The target is a NUDIX hydrolase from Dyadobacter.

Target sequence: MRVRACGICIRDERILMVRHQLYGADEPFWSPPGGGVQLGEPTTLALVREIAEETGLKAEVGRLLFVNEHIQLPLHAIELFFEVLQFQGDITTGIDPELAAGEQIIEDVAFLAIDEIKRLKPTQVHSLFTNLNSLQDIFEINKYIPAN

Starting minibinder sequence: GIRARRKAALLRTRAGIGREDFTMQTLLDAVAKIFGPRSPAAKALLDALDLHKANPGAKDPERFKQFARFFVNRLIRQQ

All structures and changes in binding described here came from computation, and none was measured.

## Variant 1: positions 24 and 66

The binder received two swaps, methionine 24 to isoleucine in helix 2 and glutamine 66 to arginine in helix 4. Met24 had rested against the target's Pro74 and Leu75, while Gln66 had hydrogen-bonded to its Glu27 and the backbone of its Tyr23.

The pair was computed to be favorable and was carried forward as the parent, the best design so far. Ile24 additionally reached the target's Gln72, and Arg66 traded the glutamine's contacts for a salt bridge with Glu27. Either closer packing or charge pairing could have helped.

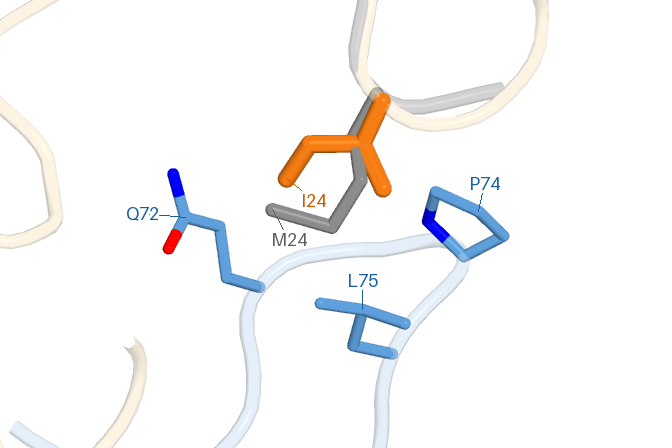
Methionine 24 to isoleucine beside the target's Gln72, Pro74 and Leu75, with the old side chain gray, the new one orange and target residues blue. In every panel, a dashed line is a polar contact in that particular model; some don't hold up in repeat predictions, and the text doesn't count them.

## Variant 2: position 24

The swap was isoleucine 24 to valine, where the binder had touched the target's Gln72, Pro74 and Leu75.

Binding was computed to be essentially unchanged, and the parent stayed. Valine, one carbon shorter, lost Gln72 but kept the other two, suggesting that the reach to Gln72 mattered little.

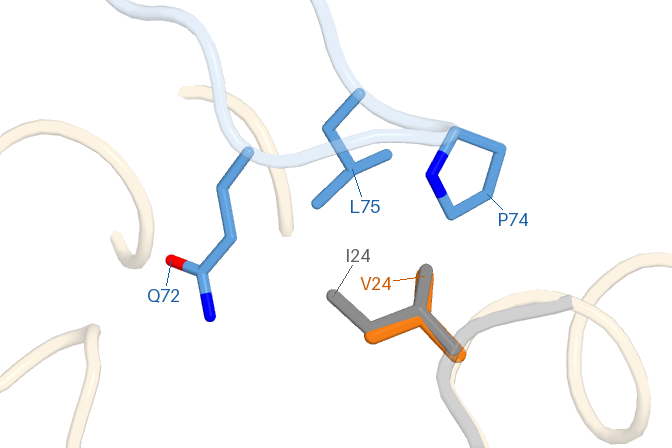
Isoleucine 24 to valine, with the target's Gln72, Pro74 and Leu75.

## Variant 3: positions 50 and 55

This variant combined aspartate 50 to phenylalanine in helix 3 with asparagine 55 to isoleucine in the following loop. Asp50 had formed salt bridges with the target's Arg2 and Arg4. Asn55 had nestled among the target's Tyr23, Phe29 and Thr123, hydrogen-bonding to the tyrosine and the threonine's backbone.

Together they were computed to be strongly unfavorable and were dropped. Phe50 spread onto the target's Leu75, His76 and Ala77, and Ile55 kept the same neighbors, but the salt bridges and hydrogen bonds at both positions vanished. Nonpolar contact apparently could not replace them, though the cost could not be divided between the swaps.

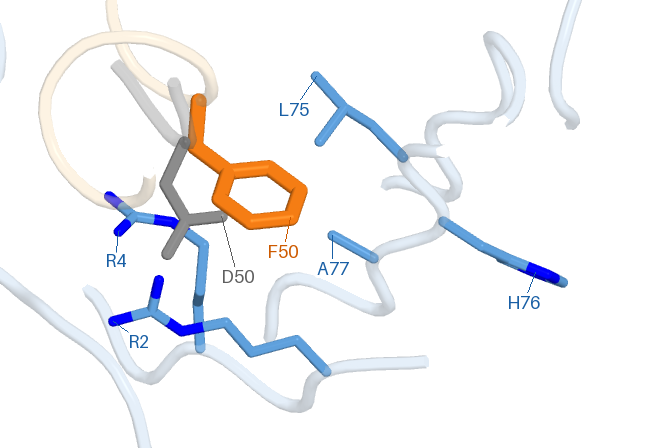
Aspartate 50 to phenylalanine, with the target's Arg2, Arg4, Leu75, His76 and Ala77.

## Variant 4: positions 24 and 55

Isoleucine 24 to methionine was paired with asparagine 55 to phenylalanine. Ile24 had lain against the target's Gln72, Pro74 and Leu75, and Asn55 had hydrogen-bonded to its Tyr23 and Thr123.

The computed effect was very unfavorable, so the parent remained. The binder could not be placed reliably on the target, leaving no contacts to interpret. Since the starting design had accommodated Met24, suspicion fell on the bulky ring replacing a small hydrogen-bonding amide, although that swap was not tested alone.

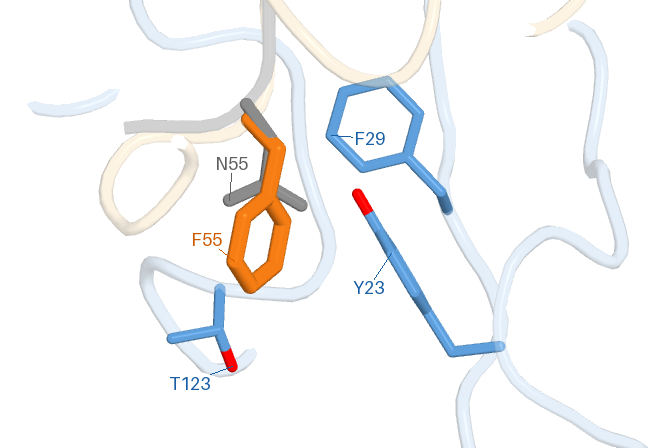
Asparagine 55 to phenylalanine, with the target's Tyr23, Phe29 and Thr123.

## Variant 5: position 26

In helix 2, the binder's threonine 26 was changed to serine. The threonine had made no consistent contact with the target.

The swap was computed to be neutral and was not kept. Serine also stayed clear of the target, so the missing methyl group probably had no part in the interface.

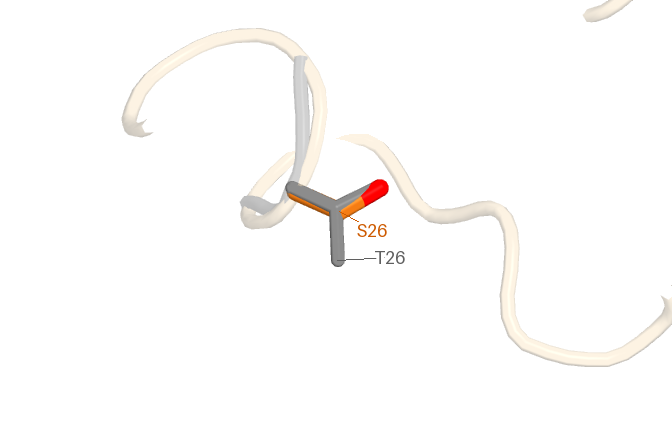
Threonine 26 to serine, with no target residue near enough to draw.

## Variant 6: position 16

Glycine 16 to arginine altered helix 1 of the binder, at a position with no lasting hold on the target.

This was computed to be favorable, and the variant became the parent. Arg16 made no persistent target contact either, while the binder's Lys53 shifted from the target's Ala77 to Gln72. These contacts did not explain the gain. Arginine favors a helix more than glycine does, so a steadier binder fold was one possibility.

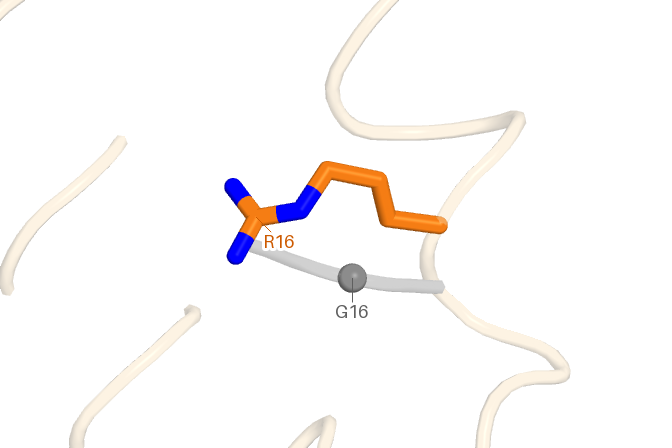
Glycine 16 to arginine, with no target residue within drawing range.

## Variant 7: positions 67 and 78

Helix 4 took phenylalanine 67 to tryptophan and glutamine 78 to tyrosine. Phe67 had leaned on the target's Leu22 and Tyr23, and Gln78 on its Glu103.

The combination was computed to be highly unfavorable and went no further. Trp67 retained both neighbors, while Tyr78 touched the target's Gly102 instead of Glu103. The larger indole may have fitted poorly, but the contacts offered no clear explanation, and neither swap was isolated.

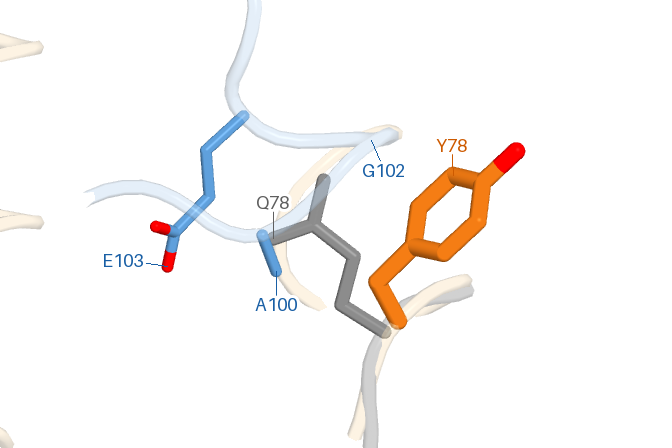
Glutamine 78 to tyrosine, with the target's Ala100, Gly102 and Glu103.

## Variant 8: position 52

The swap here was histidine 52 to isoleucine, in helix 3. The histidine had both lain against the target's Tyr23 and hydrogen-bonded to it.

On its own, this change was computed to be strongly unfavorable, and it was discarded. Ile52 still touched Tyr23 but could not hydrogen-bond. Two other bonds also disappeared, from the binder's Asn55 to Tyr23 and from its Arg63 to the target's Thr123. The histidine therefore seemed to organize a polar network around the tyrosine.

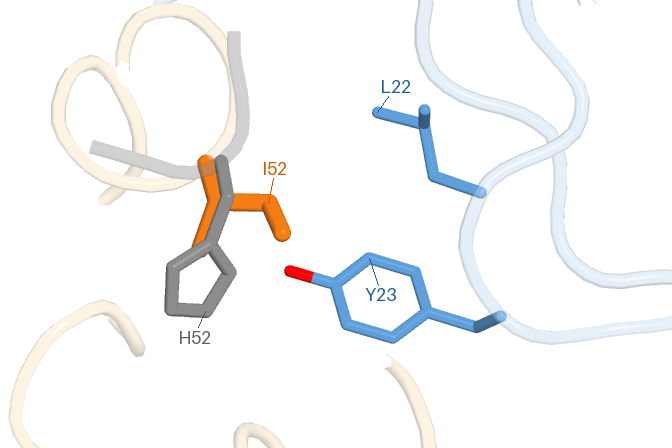
Histidine 52 to isoleucine, with the target's Leu22 and Tyr23.

## Variant 9: position 48

Alanine 48 to glycine removed a helix 3 methyl group that had only grazed the target's Leu22 and Ile105.

Computed binding hardly moved, and the parent was retained. Gly48 brushed Leu22 alone, and the binder's Leu51 lost touch with the target's Phe29. Both lost contacts appeared to be marginal.

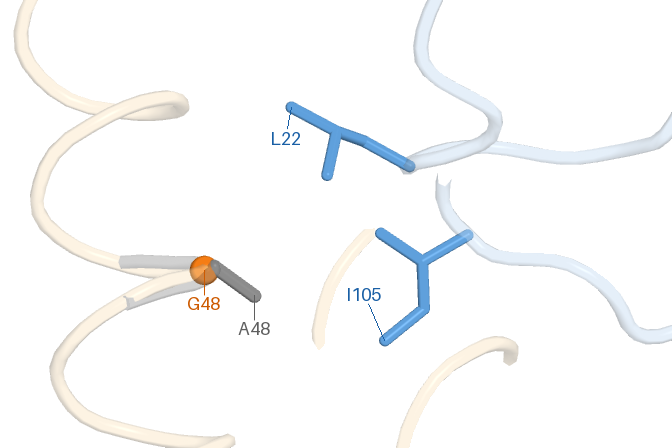
Alanine 48 to glycine, with the target's Leu22 and Ile105.

## Variant 10: position 66

Arginine 66 to leucine replaced a helix 4 residue that had formed a salt bridge with the target's Glu27.

The result was computed to be neutral, leaving Arg66 in place. Leucine gave up the charge pair and settled against the target's Tyr23. Either that contact compensated or the bridge was worth little, perhaps because the binder's Arg63 could also pair with Glu27.

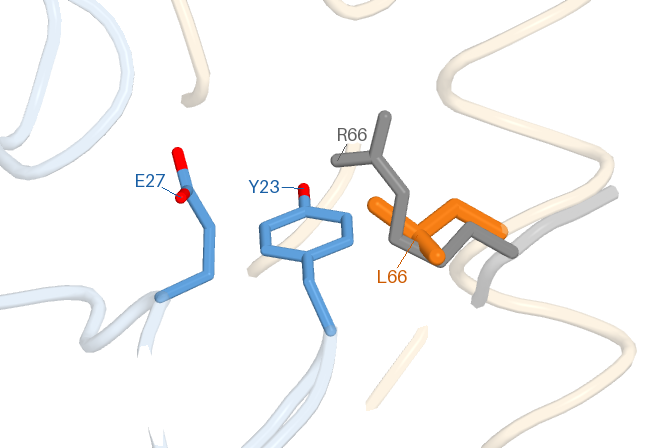
Arginine 66 to leucine, with the target's Tyr23 and Glu27.

## Variant 11: position 70

Further along helix 4 came phenylalanine 70 to methionine. The ring had covered the target's loop from Gln21 through Gly24.

No appreciable change in binding was computed, so the parent stood. Met70 covered the same stretch. Elsewhere, the binder's Arg77 gained a salt bridge with the target's Glu103, while its Leu51 drew away from the target's Leu22 and Phe29. A flexible hydrophobic chain seemed an adequate substitute for the ring.

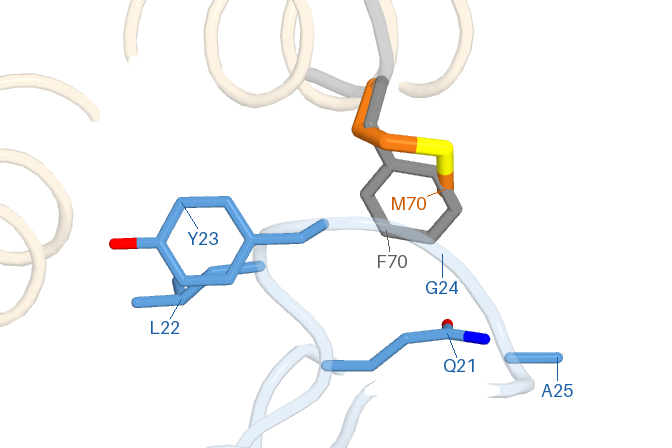
Phenylalanine 70 to methionine, with the target's Gln21 through Ala25.

## Variant 12: positions 50 and 52

Helix 3 received aspartate 50 to tyrosine and histidine 52 to methionine. Asp50 had sat against the target's Arg2 and Arg4, salt-bridging with Arg2, and His52 had hydrogen-bonded to its Tyr23.

This pair was computed to be severely unfavorable and was set aside. No trustworthy bound arrangement emerged. Losing His52 had already been costly with isoleucine and might have sufficed here, so the separate effect of removing the acid remained unknown.

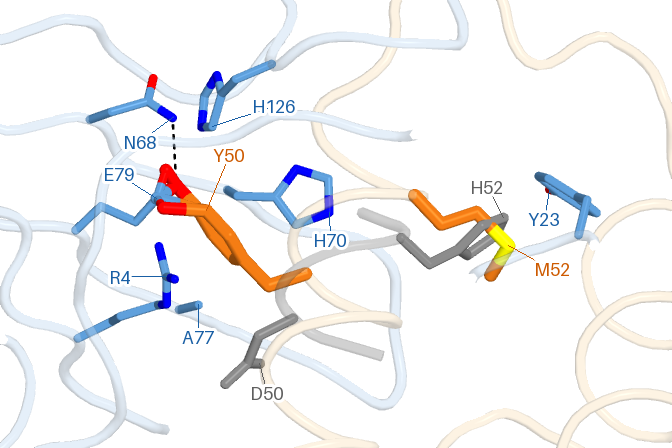
Aspartate 50 to tyrosine and histidine 52 to methionine, with target residues including Arg4, Tyr23, His70 and Glu79.

## Variant 13: position 51

The binder's leucine 51 was changed to phenylalanine. From helix 3, the leucine had fitted against the target's His20, Leu22 and Phe29.

The swap was computed to be unfavorable, and Leu51 stayed. Phe51 kept those neighbors and added the target's Ser31, but contacts from the binder's Leu46 to the target's Arg2 and from Lys53 to Gln72 were lost. The ring was probably too large, nudging the helix out of position.

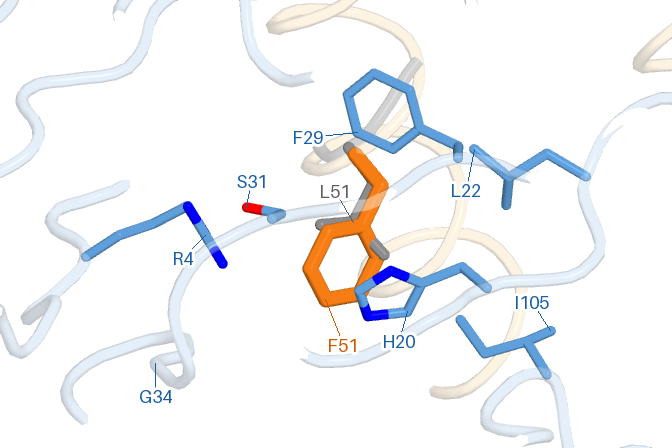
Leucine 51 to phenylalanine, with target residues including His20, Leu22, Phe29 and Ser31.

## Variant 14: positions 26 and 53

Threonine 26 to serine was combined with lysine 53 to leucine in helix 3. Thr26 had no regular partner on the target, whereas Lys53 had lain along its His70, Gln72 and Leu75.

The two were computed to be favorable, and both passed into the new parent. Ser26 remained out of contact. Leu53 kept the lysine's three neighbors and showed a backbone hydrogen bond with His70, also seen with lysine in earlier models. Because the serine swap alone had been neutral, leucine was the likelier source of the gain, perhaps by covering this surface without confining a charge beside it.

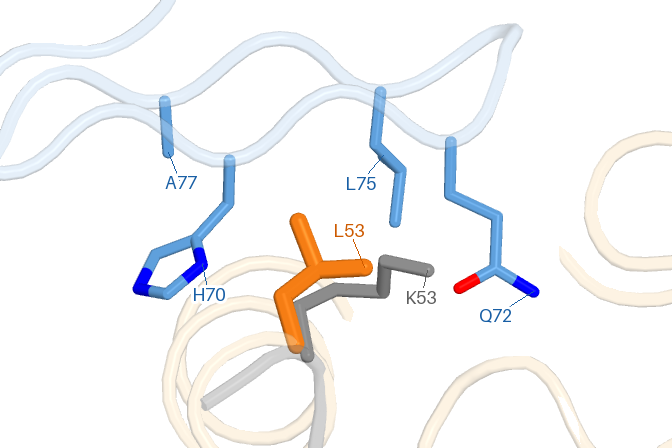
Lysine 53 to leucine, with the target's His70, Gln72, Leu75 and Ala77.

## Variant 15: positions 26 and 63

Serine 26 to threonine accompanied arginine 63 to glutamine in helix 4. Ser26 had stood apart from the target. Arg63 had touched the target's Tyr23, hydrogen-bonded to its Thr123 and formed a salt bridge with its Glu27.

The computed outcome was neutral, and neither swap was adopted. Thr26 made no steady contact, and Gln63 kept only Tyr23. The arginine's polar bonds thus looked dispensable, possibly because the binder's Arg66 still served Glu27.

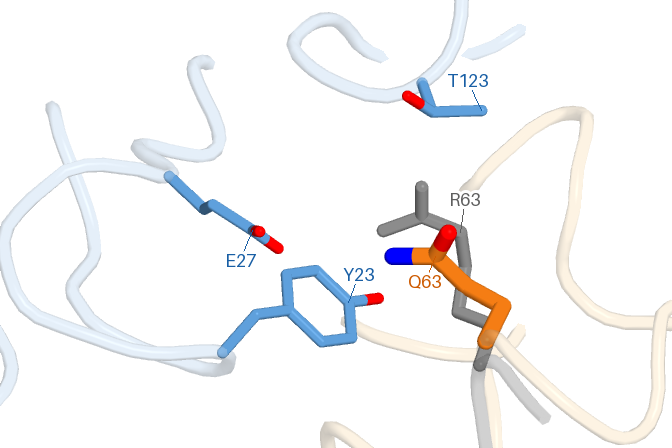
Arginine 63 to glutamine, with the target's Tyr23, Glu27 and Thr123.

## Variant 16: positions 63 and 78

Arginine 63 to isoleucine was tried with glutamine 78 to leucine. Arg63 had engaged the target's Tyr23, Glu27 and Thr123, while Gln78 had merely skimmed its Leu99 and Glu103.

Binding was computed to be much the same, so the parent carried on. Ile63 lay against Tyr23 and Thr123, and Leu78 against Glu103. The binder's Arg66 also lost its bridge to Glu27, suggesting that charge pairing there was optional, unless the new packing made up for it.

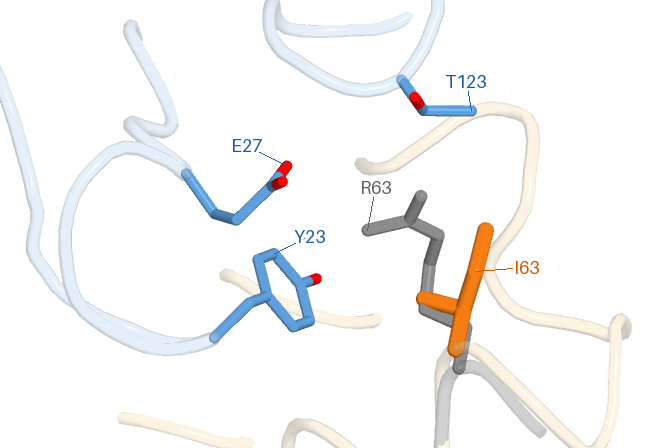
Arginine 63 to isoleucine, with the target's Tyr23, Glu27 and Thr123.

## Variant 17: position 70

Phenylalanine 70 to methionine was tested on the parent that now carried Leu53. The ring had again spanned the target's Gln21 through Gly24.

The swap was computed to make little difference and was not retained. Met70 kept Leu22, Tyr23 and Gly24 but missed Gln21, and the binder's Leu51 lost its contact with Leu22. Hydrophobic cover again seemed sufficient without an aromatic ring.

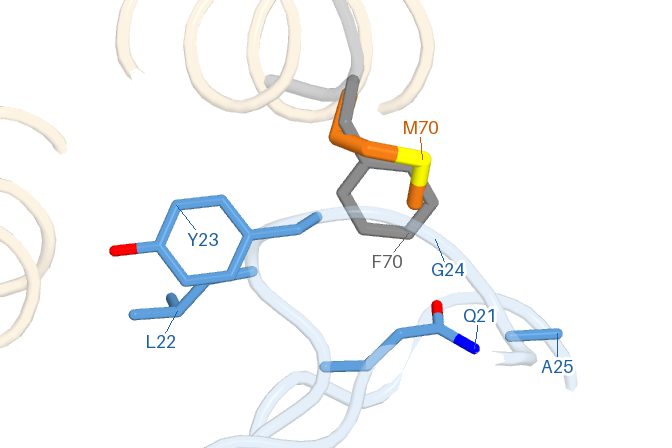
Phenylalanine 70 to methionine, with the target's Gln21 through Ala25.

## What the predictions favor

The best design was variant 14, carrying Arg16, Ile24, Ser26, Leu53 and Arg66. It was computed to be far more favorable than the start, with a confidently modelled interface.

Final minibinder sequence: GIRARRKAALLRTRARIGREDFTIQSLLDAVAKIFGPRSPAAKALLDALDLHLANPGAKDPERFKRFARFFVNRLIRQQ

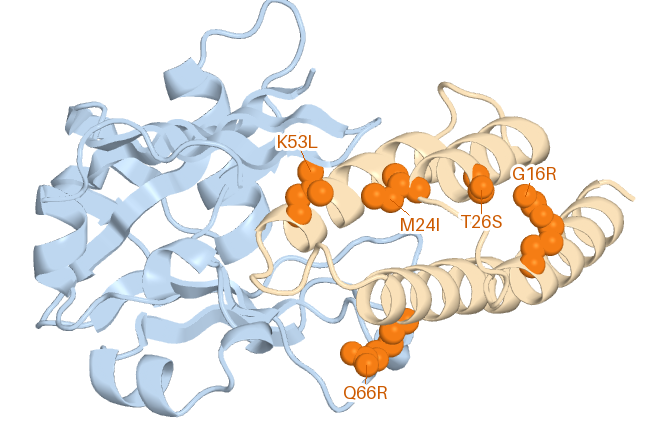
The final complex, with the target pale blue, the binder pale orange and side chains that differ from the start as orange spheres.

In the predictions, helix 3 and the following loop carried much of the interface. The clearest preference was for the binder's His52, hydrogen-bonded to the target's Tyr23. Keeping Asn55 beside that tyrosine and Asp50 facing the target's Arg2 and Arg4 also looked advisable, although each was changed only alongside another swap.

Moderately sized hydrophobic side chains suited the neighboring surfaces: leucine at binder position 51 against the target's His20 and Leu22, leucine at 53 against His70, Gln72 and Leu75, and isoleucine or valine at 24 against Pro74 and Leu75. On helix 4, the designs that fared well kept Phe67 over the target's Leu22 and Tyr23, while position 70 accepted phenylalanine or methionine and positions 63 and 66 tolerated uncharged residues. Away from the interface, arginine was preferred to glycine at binder position 16.

The predictions argued against replacing the polar residues at binder positions 50, 52 and 55 with hydrophobic ones, and against adding aromatic bulk at the interface. Every variant that introduced a larger aromatic side chain was computed to be unfavorable, though only Phe51 was tested alone.